# Tuning a minibinder against ribosomal protein bS6

The target is small ribosomal subunit protein bS6 from Nitrospirota: MNIMSTYEAIFIINANLPDDETAGVIKKMQDVVAKQGGEIVTFEDWGKKKLAYEVQKQKRGHYVYFRMKGGAAMVSELERQFKLTDTVIRYLIVKLVKELRVRPPAKEKKSGPKKDAPRAASAGPAAASSGA

The starting design is a 72-residue minibinder: QNEFERYFTPEERRILEDWLAENYDGKTLEDLSREELSKAAEEFLQFLMDQPNPSSEALRAAISLFRYVEAQ

Modelled complex:
């Protein structure tokens, strides 16, 4: 049985890197996901932002968001690569536990109380023909 | 109006407003300016990154807030 789950990750890259190096870090992590058989469902580059507090003496960071599908091996390898890559100063990966939901309640779910309204249909026993 | 419902589930909104109550004097998402929401998003995400096991719902709430701010 293939165990594929959805994960969301945010990682923060040293904001003092040249743009080409920043893009290289992002591509490295995209390649890690792909090599582990995963798929990046959504990629967003959020750009440089102030950090709420200093991290590794940085007051700004380059924020990147992935939503991805894959197995545990993908997550383990991505975490390892984040830890080994000095230019990634913070990261967080969390498994998305709600992938599918029942449909939102119709605001009109209402006016048709099926419980007791249309009784004609249920009686239709071909009953006459059940002579079998 | 309904803009928040398109960006936040009820659970995400509750999580964010619980956090804002402690950190922004009881203000709600509707009370904050776009600049304040941007700062709050950064603060909330760093708060989550400092927790050992943040919930999926909390991270999604942070992501939804960043997206809402970017759409403004």
């Amino acid at each position: 049985m293939n165990i594929m789950s959805t994960y969301e990750a945010i990682f923060i890259i040293n904001a003092n890197l040249p743009d080409d190096e920043t893009a290289g870090v992002i591509k490295k992590m995209q390649d890690v996901v792909a090599k582990q058989g995963g798929e990046i469902v959504t990629f967003e580059d959020w750009g440089k932002k102030k950090l709420a507090y200093e991290v590794q003496k940085q007051k700004r960071g380059h924020y990147v968001y992935f939503r991805m599908k894959g197995g545990a091996a993908m997550v383990s390898e991505l975490e390892r690569q984040f830890k080994l890559t000095d230019t990634v100063i913070r990261y967080l990966i969390v498994k998305l536990v709600k992938e599918l939901r029942v449909r939102p309640p119709a605001k009109e779910k209402k006016s048709g109380p099926k419980k007791d309204a249309p009784r004609a249909a249920s009686a239709g026993p071909a009953a006459a023909s059940s002579g079998a | 109006q309904n803009e928040f419902e398109r960006y936040f589930t009820p659970e995400e909104r509750r999580i964010l407003e619980d956090w804002l109550a402690e950190n922004y004097d009881g203000k709600t998402l509707e009370d904050l300016s776009r600049e304040e929401l941007s700062k709050a998003a950064e603060e909330f995400l760093q708060f989550l990154m400092d927790q050992p096991n943040p919930s999926s719902e909390a991270l999604r709430a942070a992501i939804s807030l960043f997206r809402y701010v970017e759409a403004q």

The site is a face of the target's beta sheet and its adjoining loops. Binder helix 3 lies against target I10, I12 and Y63 and the loop from L51 to Y53, while helix 4 covers target W46, Y65, L92 and V94. Nothing here has been measured: the structures and the effects on binding are all computed. Each candidate makes one or two swaps in the running best, which at first is the starting design.

1. Binder L59, in helix 4, touches target E8, L92 and V94. Does L59->V improve the fit? No, predicted binding worsens. Valine keeps target L92 and V94 but loses E8, and the binder settles into a different position. A few new contacts form elsewhere, yet they apparently cannot make up for the shorter reach.

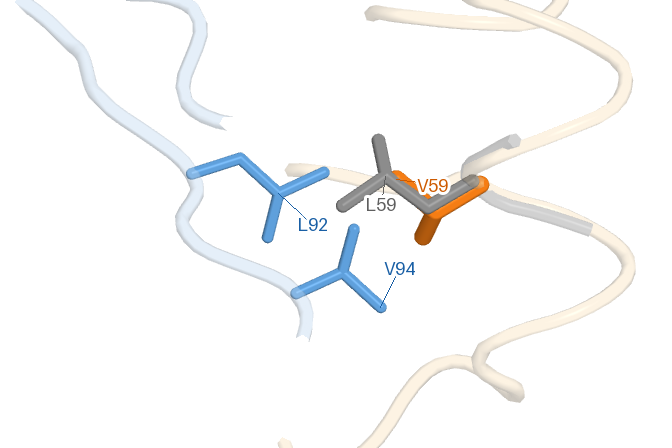
L59->V by target L92 and V94, with the old binder laid onto the new pose, the old side chain gray, the new one orange and target residues blue. In every panel, a dashed line is a polar contact in that particular model; the text follows the consensus of the predictions, so the two can differ.

2. What happens to affinity when L59->H replaces the same leucine, beside target E8, L92 and V94? Predicted affinity falls sharply. Histidine also loses target E8, and as the binder moves, its L45 and M49 let go of target I10, with M49 leaving I12 too. A polar ring seems ill suited to this largely greasy patch.

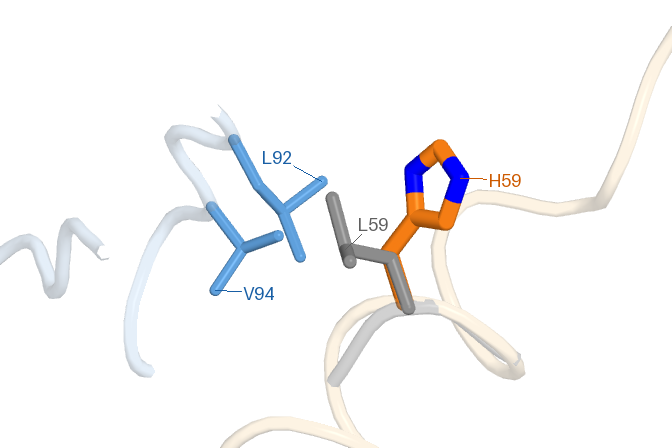
L59->H by target L92 and V94, with the old binder overlaid on the new pose.

3. Binder I63 sits one turn beyond L59, sharing target E8 with it and also touching target W46 and Y65. Is L59->V + I63->T enhancing, neutral or detrimental? Detrimental, by prediction. Both smaller residues lose target E8 while keeping their other partners. The valine is unfavorable alone, so the threonine's share is unclear.

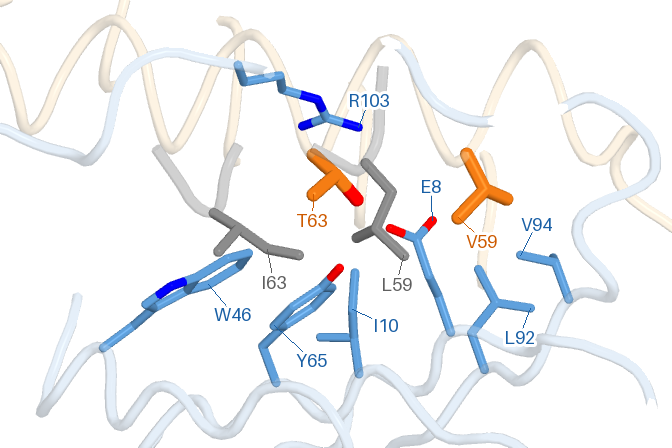
L59->V + I63->T among target E8, I10, W46, Y65, L92 and V94.

4. Binder P54, in the loop between helices 3 and 4, rests against target L92. Does P54->A make the surfaces more complementary? No, modelled binding weakens. Alanine still meets target L92, and the repositioned binder gains a salt bridge from its R60 to target E8. The contacts don't explain the loss; perhaps proline's rigidity helps hold the helices in place.

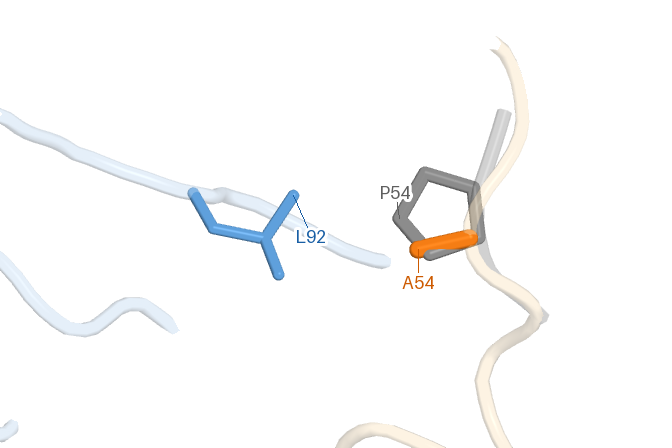
P54->A next to target L92, with the old binder superimposed on the new pose.

5. Binder Q46, in helix 3, lies along target L51, A52 and Y53. How does affinity respond to Q46->M? Predicted affinity rises, and this candidate becomes the running best. Methionine touches the same residues, although binder M49 loses its backbone hydrogen bond to target R90. A flexible, nonpolar chain probably suits this hydrophobic loop better than an amide, which is costly to pull out of water.

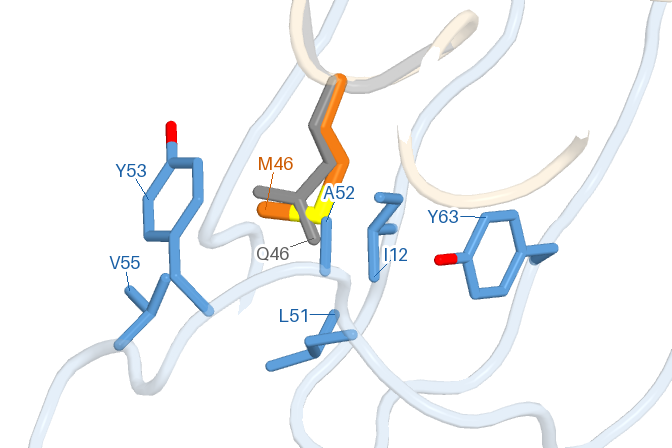
Q46->M among target I12, L51, A52, Y53, V55 and Y63, with the old binder overlaid on the new pose.

6. Binder M46 now lines that target loop, while Y7, in binder helix 1, has no lasting contact with the target. Does Y7->L + M46->W help, hurt or make no difference? It hurts predicted binding badly. L7 stays clear of the target. Tryptophan keeps the loop, adds target I12, V55 and R90, and hydrogen-bonds to target Y63, but binder E43, L59 and I63 each lose a partner. Its bulk may lever the binder out of place, though the swap at position 7 could also disturb the fold.

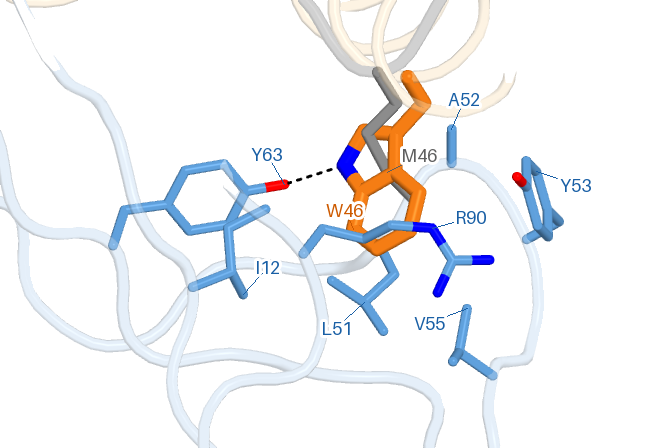
M46->W among target I12, L51, A52, Y53, V55, Y63 and R90.

7. Binder T9 is a loop residue with no steady partner on the target. What happens when T9->S + M46->N changes it along with the methionine on target L51, A52 and Y53? Computed affinity drops steeply. S9 remains unengaged, and asparagine trades those loop contacts for a hydrogen bond to target R90. Lost nonpolar packing is the likely cause, although neither swap is tested alone.

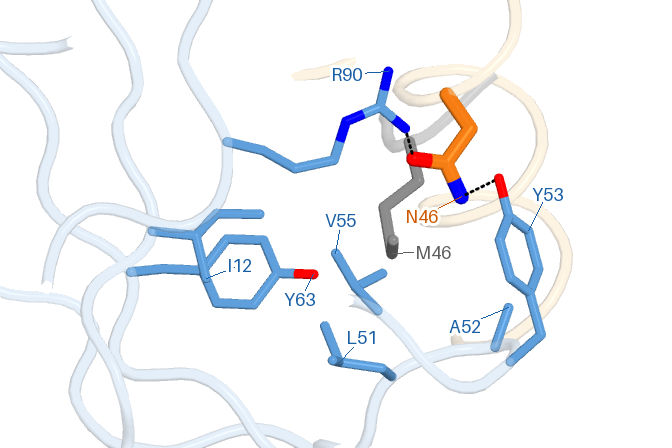
M46->N with target L51, A52, Y53 and R90.

8. Binder E42, in helix 3, leans on target K50. Does E42->D improve the match? No, predicted binding worsens. Aspartate leaves that lysine for target L51 and A52, hydrogen-bonding to the A52 backbone and to target Y63, and the binder moves. The extra bonds may not repay the cost of tucking a charge against a hydrophobic loop.

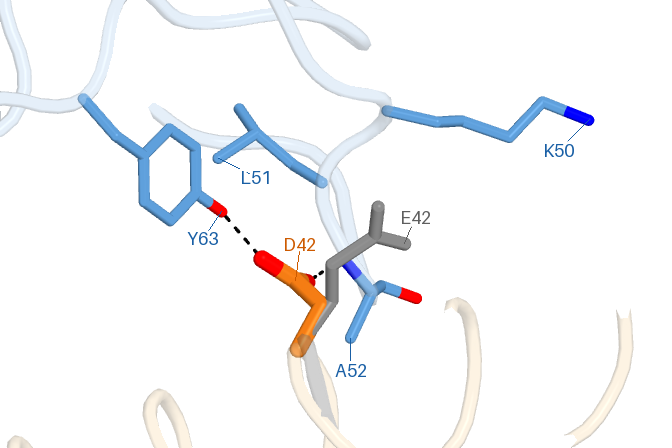
E42->D by target K50, L51, A52 and Y63, with the old binder laid onto the new pose.

9. In the running best, binder L59 touches target I10 as well as E8, L92 and V94. Is L59->A enhancing, neutral or detrimental? Strongly detrimental, in the prediction. Alanine keeps only target L92 and V94. The binder reseats, gaining some contacts but losing those from its E42 to target K50, P54 to L92, and I63 to W46. A lone methyl group probably leaves too much space unfilled.

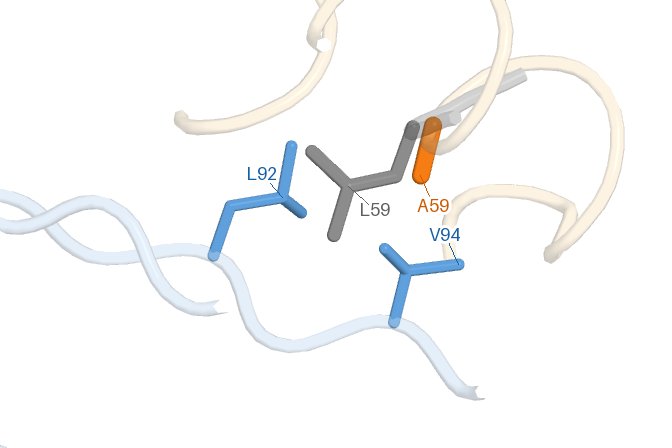
L59->A by target L92 and V94, with the old binder superimposed on the new pose.

10. In helix 4, binder R60 lies against target L96 and K98, and binder I63 against target W46 and Y65. Does R60->K + I63->A give a better fit? No, modelled binding is much weaker. Lysine retains only target L96, and alanine only W46. The altered pose also brings binder R67 near the target's own R67. Thinner packing and charge repulsion could both contribute, and the swaps' effects cannot be separated.

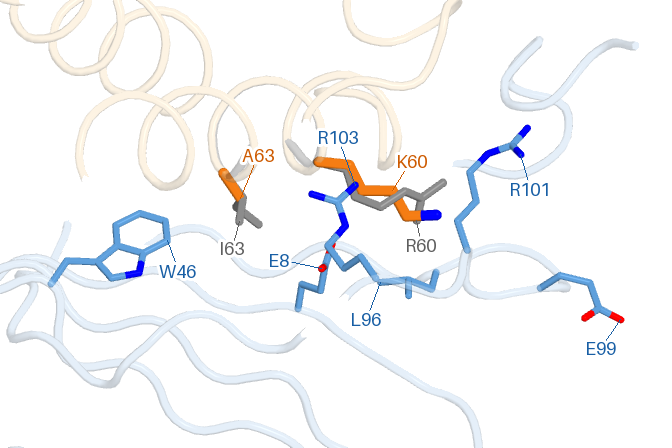
R60->K + I63->A with target E8, W46 and L96, the old binder overlaid on the new pose.

11. What happens to affinity when E42->K reverses the binder's charge beside target K50? Predicted affinity holds about steady, and the running best stays as it is. The binder adjusts its position, and the new lysine touches target K49 instead. That tolerance suggests the glutamate's attraction to the target lysines contributes little.

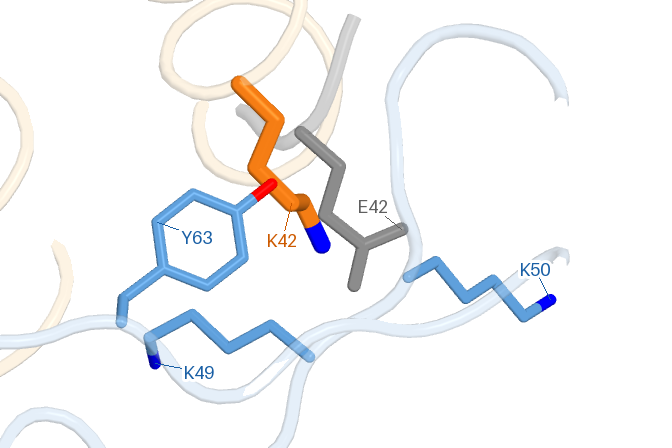
E42->K near target K49, K50 and Y63.

12. With binder E42 still on target K50, and binder I63 on target W46 and Y65, is E42->D + I63->V helpful, neutral or harmful? Very harmful to computed affinity. The binder moves, and aspartate again hydrogen-bonds to target Y63 and the A52 backbone, while valine keeps both aromatic partners. The pair fares worse than the aspartate alone, suggesting that isoleucine's extra carbon matters even when the partners stay the same.

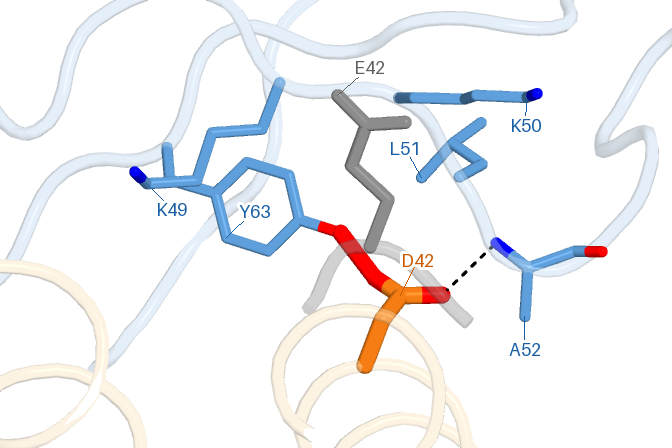
E42->D among target K49, K50, L51, A52 and Y63.

13. Binder L59 spans target E8, I10, L92 and V94, while E70, near the end of helix 4, has no stable contact in the running best. Does L59->F + E70->N improve complementarity? Yes, predicted binding improves, and both swaps join M46 in the running best. In an adjusted pose, phenylalanine keeps all of leucine's partners and adds target A9, and asparagine hydrogen-bonds to target K49. Broader nonpolar coverage of the sheet, the new bond, or both may be responsible.

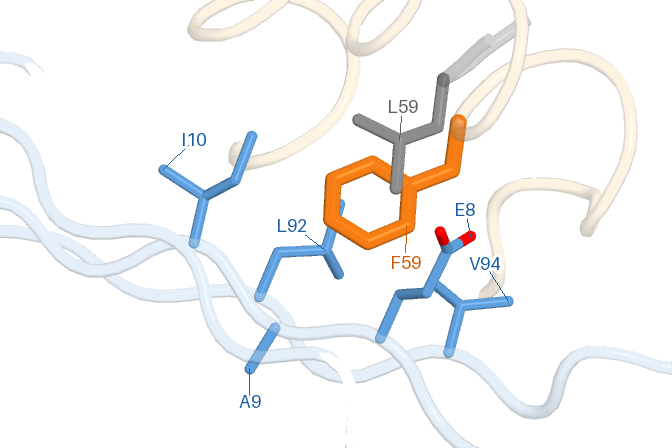
L59->F with target E8, A9, I10, L92 and V94.

14. In this new setting, binder E42 touches target K50, and binder I63 touches target E8, W46 and Y65. What does E42->D + I63->V do to affinity now? Predicted affinity falls. Aspartate meets target L51 and makes the same hydrogen bonds as before, and valine loses target E8. The likely costs are again a partly buried charge and thinner packing.

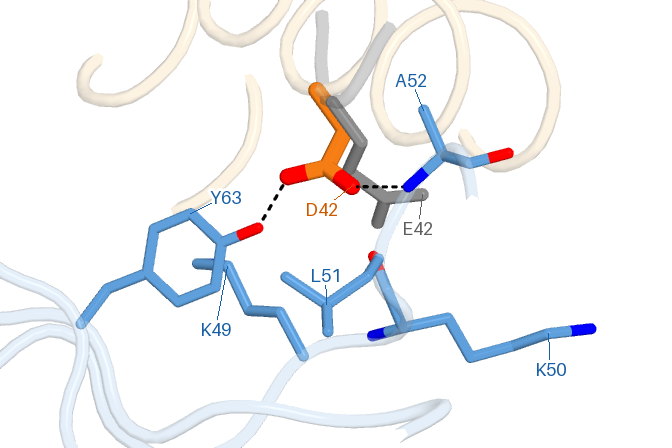
E42->D beside target K49, K50, L51, A52 and Y63.

15. Binder S56, early in helix 4, hydrogen-bonds to the backbone of target K95. Is S56->W enhancing, neutral or detrimental? Roughly neutral, by prediction, so serine stays. Tryptophan gives up the bond and lies along target L96, V97 and K98. The added surface may just offset the lost polar contact.

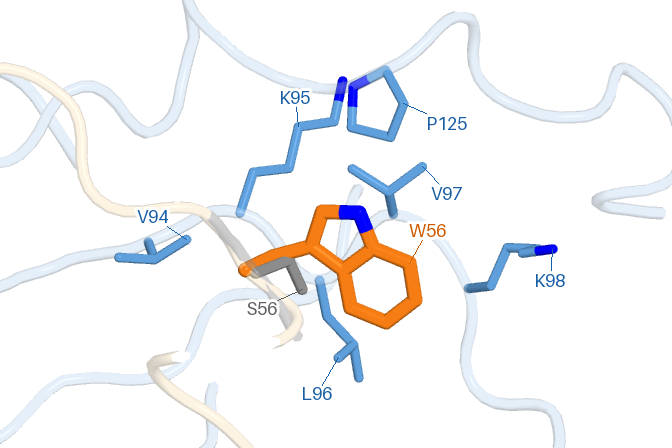
S56->W alongside target V94, K95, L96, V97 and K98.

16. Binder F59 covers target E8, A9, I10, L92 and V94. Does F59->Y improve the fit? No, predicted binding is far worse. Tyrosine holds only target L92 and V94, and the binder is displaced: its R60 and I63 find new contacts, while its E42, M49 and P54 lose old ones. The site probably has neither room nor a good partner for the added hydroxyl.

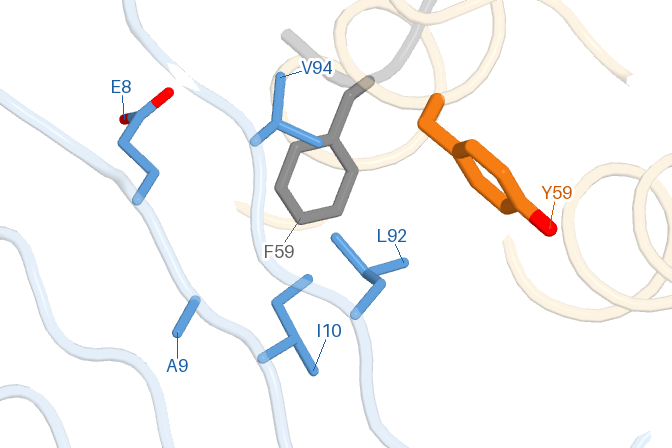
F59->Y with target E8, A9, I10, L92 and V94.

The best design overall is candidate 13, which carries Q46->M + L59->F + E70->N. Its interface is modelled with confidence, and it is predicted to bind far better than the start.

Its sequence is: QNEFERYFTPEERRILEDWLAENYDGKTLEDLSREELSKAAEEFLMFLMDQPNPSSEAFRAAISLFRYVNAQ

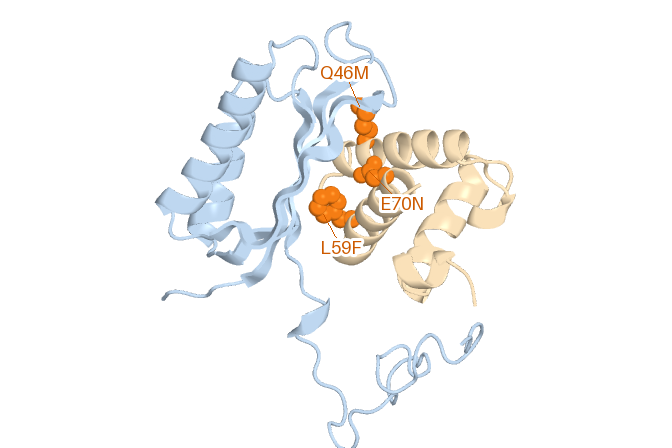
The whole final complex, with the target pale blue, the binder pale orange and the side chains that differ from the start as orange spheres.

For this target, the predictions favor well-fitted nonpolar side chains on two binder helices. On helix 3, methionine at 46 suits the target's L51 to Y53 loop, while L45 and M49 cover target I10 and its neighbors. On helix 4, position 59 wants phenylalanine or leucine, reaching from target L92 and V94 across to E8. Binder I63 and F66 cover target W46, and proline is preferred to alanine at 54 in the connecting loop.

Polar contacts surround this core: binder D50 with target Y53 and R90, binder R67 with target E44, binder N70 with target K49, and binder E11 with target K98. None of these is tested on its own. Binder position 42 tolerates lysine and 56 tolerates tryptophan, without predicted gain.

The predictions argue against small side chains or polar rings at binder position 59, and against aspartate at 42. Candidates with a smaller residue at 63, or with tryptophan or asparagine at 46, also fare poorly, though always alongside another swap. Extra contacts and hydrogen bonds are an unreliable guide here, especially when they come at the expense of existing packing.